Side-chain preferences of a nanobody modelled against a DUF218 domain

The target was a DUF218 domain-containing protein from Pseudomonadota. Its site comprised a helical face, an N-terminal loop and the edge of a neighbouring strand. All structures were computed, and every statement about binding is a prediction from a modelled interface rather than a measurement.

Target sequence: MTGEEMQRIADYIMPSLPARPSDLGFLFGTRHGVREFCEAAYTLWQAGMFPRLLVSGGCAGDWPQSKAAMIGEELLKLGLPESALMLESSATNTGENVIFGRARVAEVMDVGAIRSALVIGKICSTRRYLMTLQRHWPGLELSIYPVNYFGVPAAAWHKQAEFRARVLSEFDKIPRYLAAGFLTEIAA

Starting nanobody sequence: QVQLVESGGGLVQAGGSLRLSCVVSGSIDNVLEMGWYRQAPGKQRELVAAIAYNGRTKYVDSVKGRFTISKDNAKKTVYLQMNSLKPEDTADYFCNLRNLTGFEGDVWGQGTQVTVSS

Residues are numbered sequentially along each chain, not by an antibody scheme. In the starting model, the binder's CDR1 and CDR2 lay against the target helix bearing Thr43, Leu44 and Ala47, while CDR3 reached Glu39, the loop from Met14 to Ala19, Ile123 and Pro146. Each design was compared with the parent sequence, meaning the best obtained up to that point.

Once T101N was introduced into CDR3, the predicted interaction strengthened. The binder's Thr101 had only rested against target Pro18; Asn101 kept that contact and added a hydrogen bond to Ser16. Its amide probably reached a polar partner that the shorter threonine could not. Binder Phe103 also gained contact with target Thr126, and the substitution was carried forward.

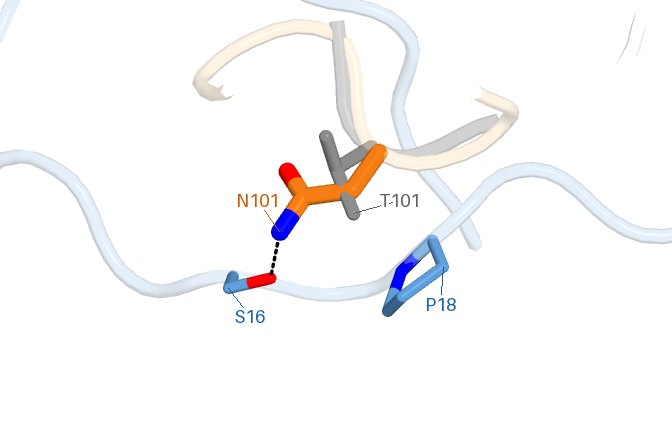
T101N beside target Ser16 and Pro18, with the old side chain in gray, the new one in orange and target residues in blue. In every panel, a dashed line is a polar contact in that particular model; the text goes by what most predictions agree on, which may be fewer bonds.

According to the calculations, L32F in CDR1 severely compromised binding. The binder's Leu32 had packed against Thr43 and Leu44 of the target helix, but the phenylalanine variant could not be placed on the target with confidence. A rigid ring may have been too large for this space, and leucine was retained.

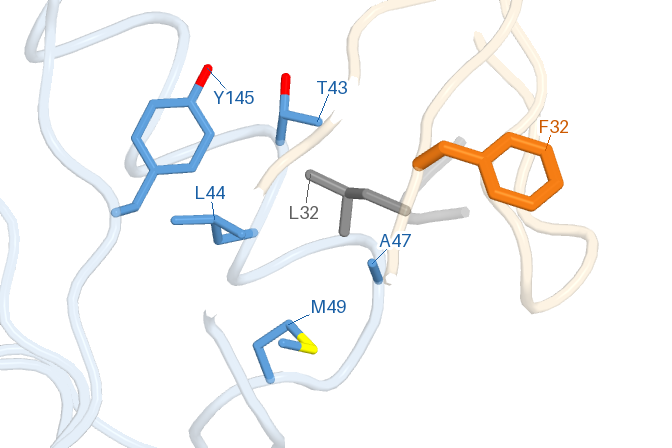
L32F with target Thr43, Leu44, Ala47, Met49 and Tyr145.

Under K58R, in CDR2, the modelled interface became neither stronger nor weaker. The binder's Lys58 had formed a hydrogen bond to target Gln46, whereas arginine simply lay against that residue. The bond therefore seemed dispensable, although the parent sequence was kept.

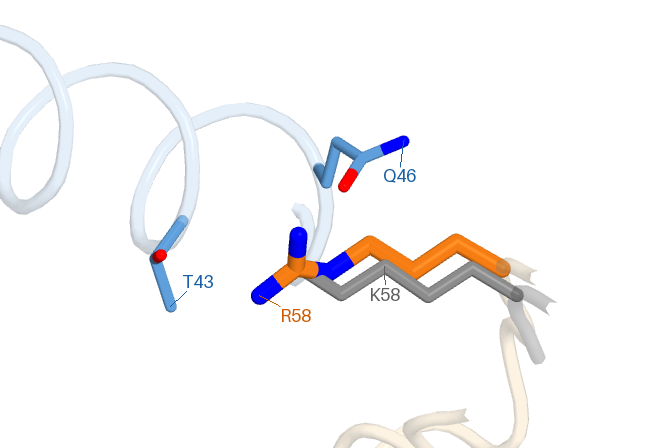
K58R near target Thr43 and Gln46.

With E33Q in CDR1, predicted binding improved. The binder's Glu33 had only grazed target Thr43, and Gln33 packed against it. As the two side chains are almost the same size, removing the charge plausibly made it easier to settle against the helix, which also carries the acidic Glu39. The substitution joined T101N in the parent sequence.

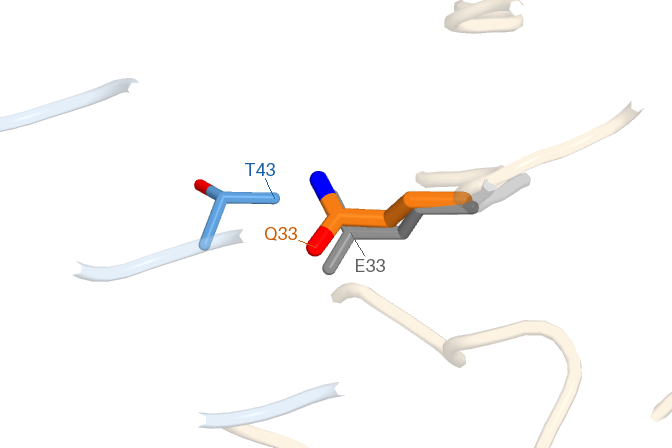
E33Q beside target Thr43.

The model indicated that K58Y weakened binding. In this parent, binder Lys58 was hydrogen-bonded to target Thr43 and Gln46; tyrosine made neither bond and merely leaned on Gln46. Contacts also shifted elsewhere: binder Leu32 exchanged Thr43 for Met49, Asn54 lost its packing on Ala47 and Leu100 lost Met49, although Arg98 gained a hydrogen bond to Thr43. Since arginine had been tolerated without a hydrogen bond, this wider disturbance by the ring was the likelier cause. Lysine was retained.

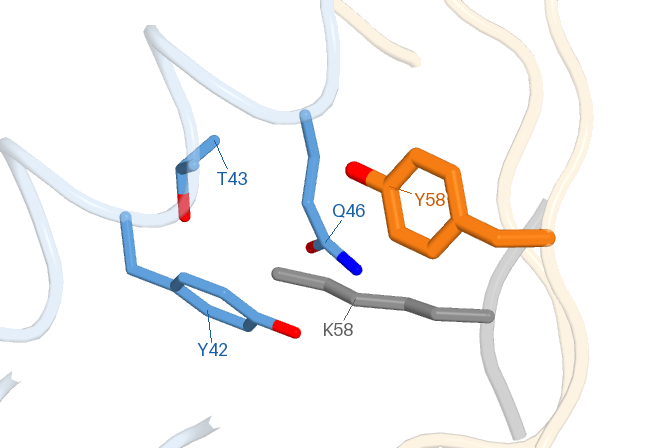
K58Y with target Tyr42, Thr43 and Gln46.

Under L32R, the predicted interface became far weaker. Where the binder's leucine had packed on target Thr43 and Leu44, arginine formed hydrogen bonds to Thr43 and Tyr145 and packed on Leu44 and Tyr145. Binder Tyr53 and Asn54 also gained contacts, while Lys58 lost its bond to Gln46. These contacts did not explain so large a decline, but a long, charged side chain may have been costly to bury in a space suited to leucine. The design was discarded.

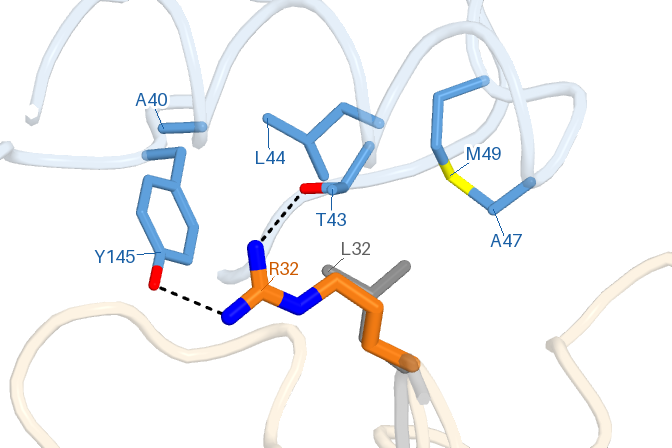
L32R among target Ala40, Thr43, Leu44, Ala47, Met49 and Tyr145.

Once L100I was made in CDR3, the computed interaction weakened. Both isomers packed against target Ala19 and Met49, but only the binder's original leucine formed a backbone-to-backbone hydrogen bond with Ala19. Isoleucine branches next to the main chain, which may have disfavoured the conformation needed for this pairing. Leu100 was kept.

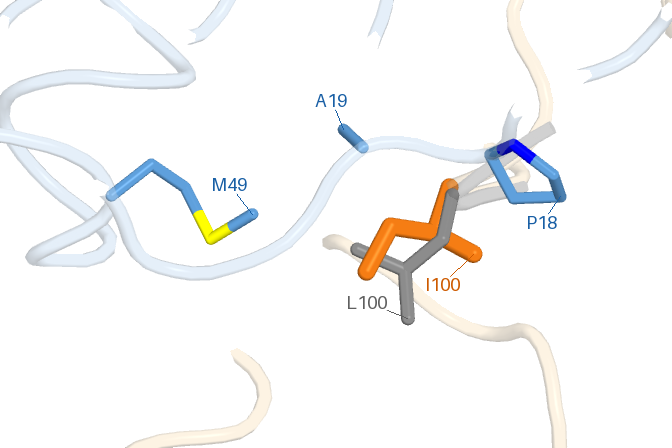
L100I beside target Pro18, Ala19 and Met49.

In the calculations, A52L in CDR2 appeared to boost binding. The binder's Ala52 had touched only target Ala47, whereas leucine covered Gln46 as well. In addition, binder Leu32 gained contact with Tyr145, and Tyr53 with Pro21. The larger aliphatic group probably filled spare room over the end of the helix and seated the neighbouring residues more closely. It became part of the parent sequence.

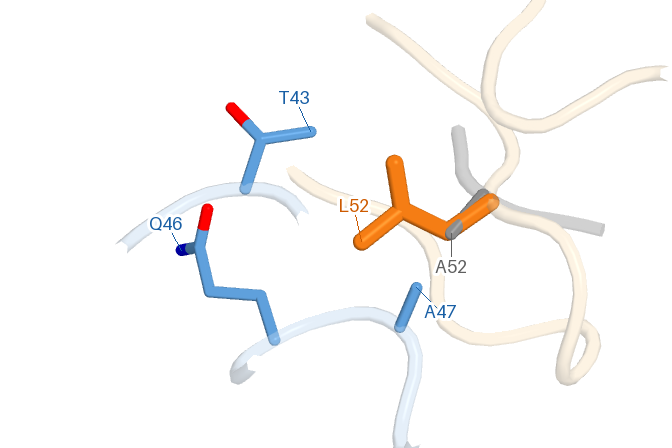
A52L with target Thr43, Gln46 and Ala47.

Under K58N, the interface was predicted to remain about as strong. The hydrogen bond from binder Lys58 to target Gln46 disappeared, and the shorter asparagine scarcely reached that residue. Neither the bond nor the positive charge thus seemed necessary, and the parent sequence was unchanged.

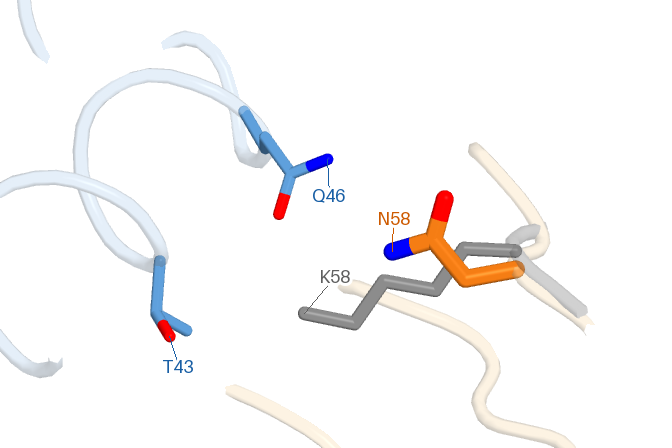
K58N near target Thr43 and Gln46.

When R98K was introduced into CDR3, the predicted interaction persisted essentially unaltered. The binder's Arg98 had formed a salt bridge with target Glu39, while lysine made no persistent contact with the target. The bridge may have contributed little, as is common for ion pairs that compete with water. With nothing gained, arginine stayed.

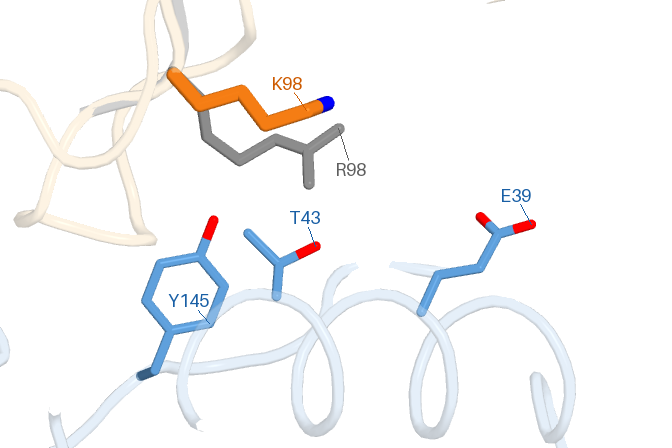
R98K with target Glu39, Thr43 and Tyr145.

According to the model, G102K in CDR3 compromised binding. The binder's Gly102 had made only glancing contact with target Tyr145 and Pro146, and lysine packed on both. Next to it, binder Phe103 lost Pro15 and Thr126 and gained Ala154. A side chain here may have displaced the loop or restricted a backbone shape that glycine allows, and the substitution was not adopted.

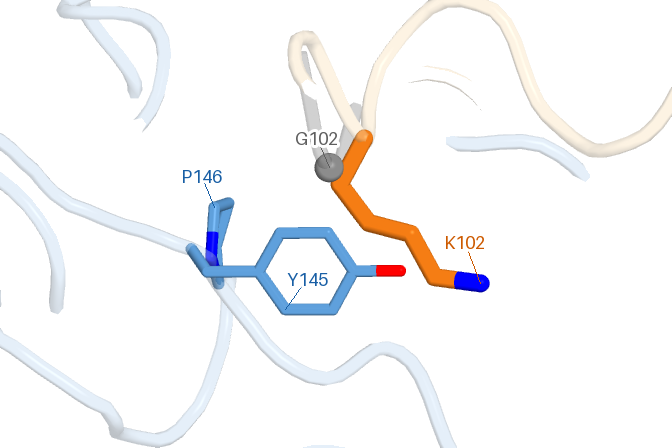
G102K against target Tyr145 and Pro146.

Under L32W, the predicted interface became much weaker. Binder Leu32 by now contacted target Thr43, Leu44 and Tyr145, whereas tryptophan yielded no reliable binding arrangement. Together with the phenylalanine and arginine designs, this suggested a space too confined for larger side chains. Leucine again remained.

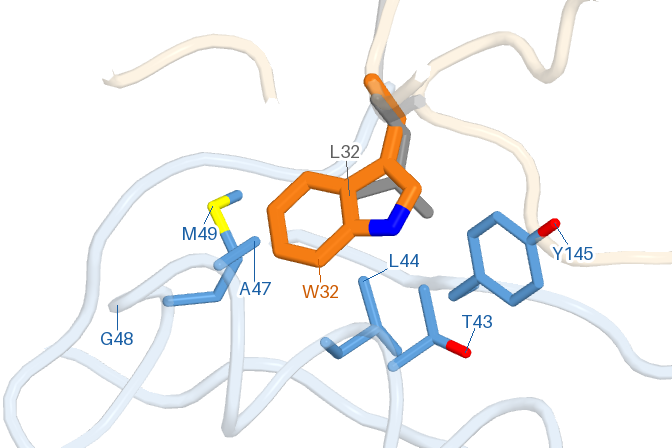
L32W laid onto the earlier design's pose, with target Thr43, Leu44, Ala47, Gly48, Met49 and Tyr145.

With N99H in CDR3, computed binding was effectively unchanged. Asparagine and histidine alike only brushed target Tyr145, so this binder side chain probably played little part in the interface. The parent sequence was kept.

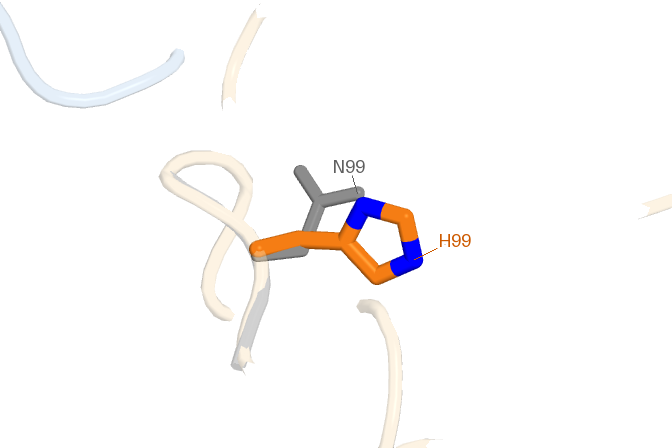
N99H, with no target residue close enough to be drawn.

The calculations suggested that F103L in CDR3 was neutral. The binder's Phe103 had lain against target Met14, Pro15, Ser16, Ile123, Thr126 and Pro146; leucine gave up Pro15 and Thr126 but kept the others. This largely nonpolar patch apparently did not require an aromatic ring, although phenylalanine was retained.

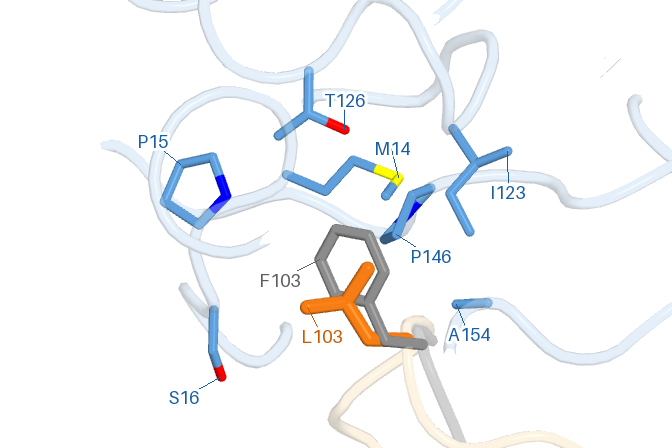
F103L among target Met14, Pro15, Ser16, Ile123, Thr126, Pro146 and Ala154.

Under G102E, the modelled interface became weaker. Unlike the binder's glycine, glutamate packed on target Tyr145 and Pro146 and formed a hydrogen bond to Tyr145, while binder Phe103 exchanged Thr126 for Ala154. Losing Thr126 had been harmless in F103L, so it was unlikely to be the whole explanation. Because opposite charges both fared worse, added bulk or lost backbone freedom seemed more plausible. Glycine was kept.

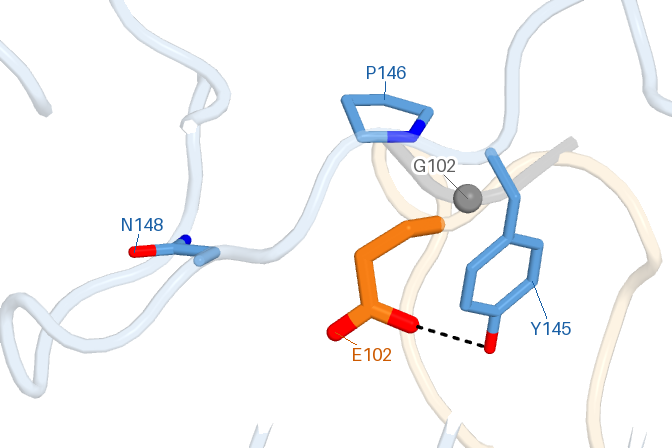
G102E with target Tyr145, Pro146 and Asn148.

The best design overall was E33Q/A52L/T101N, which had a confidently modelled interface and was predicted to bind far better than the starting nanobody.

Final nanobody sequence: QVQLVESGGGLVQAGGSLRLSCVVSGSIDNVLQMGWYRQAPGKQRELVAAILYNGRTKYVDSVKGRFTISKDNAKKTVYLQMNSLKPEDTADYFCNLRNLNGFEGDVWGQGTQVTVSS

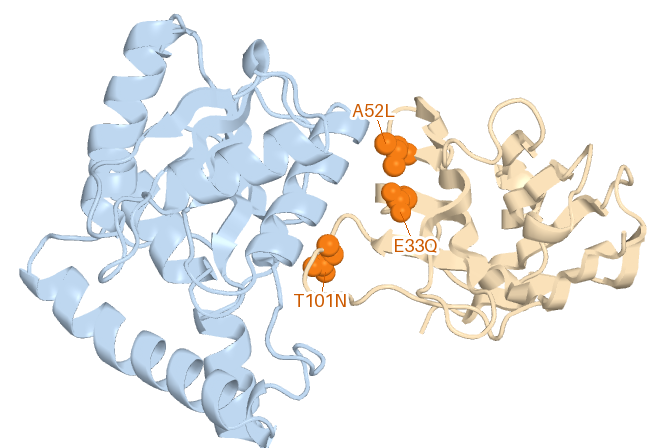
The final complex, with the target in pale blue, the binder in pale orange and side chains that differ from the start as orange spheres.

Taken together, the predictions favoured a binder that covered the target helix with medium-sized aliphatic side chains: Leu32 against Thr43, Leu44 and Tyr145, and Leu52 over Gln46 and Ala47. Neutral glutamine was preferred to glutamate at binder position 33. Along the target's N-terminal loop, they favoured Leu100 with its backbone paired to Ala19, Asn101 bonded to Ser16, and either phenylalanine or leucine at position 103 on the patch around Met14, Ile123 and Pro146. Binder positions 58, 98 and 99 tolerated the polar replacements tested. The changes to avoid, on these predictions, were aromatic residues or arginine at 32, tyrosine at 58, isoleucine at 100 and long, charged side chains in place of Gly102, even where they added contacts.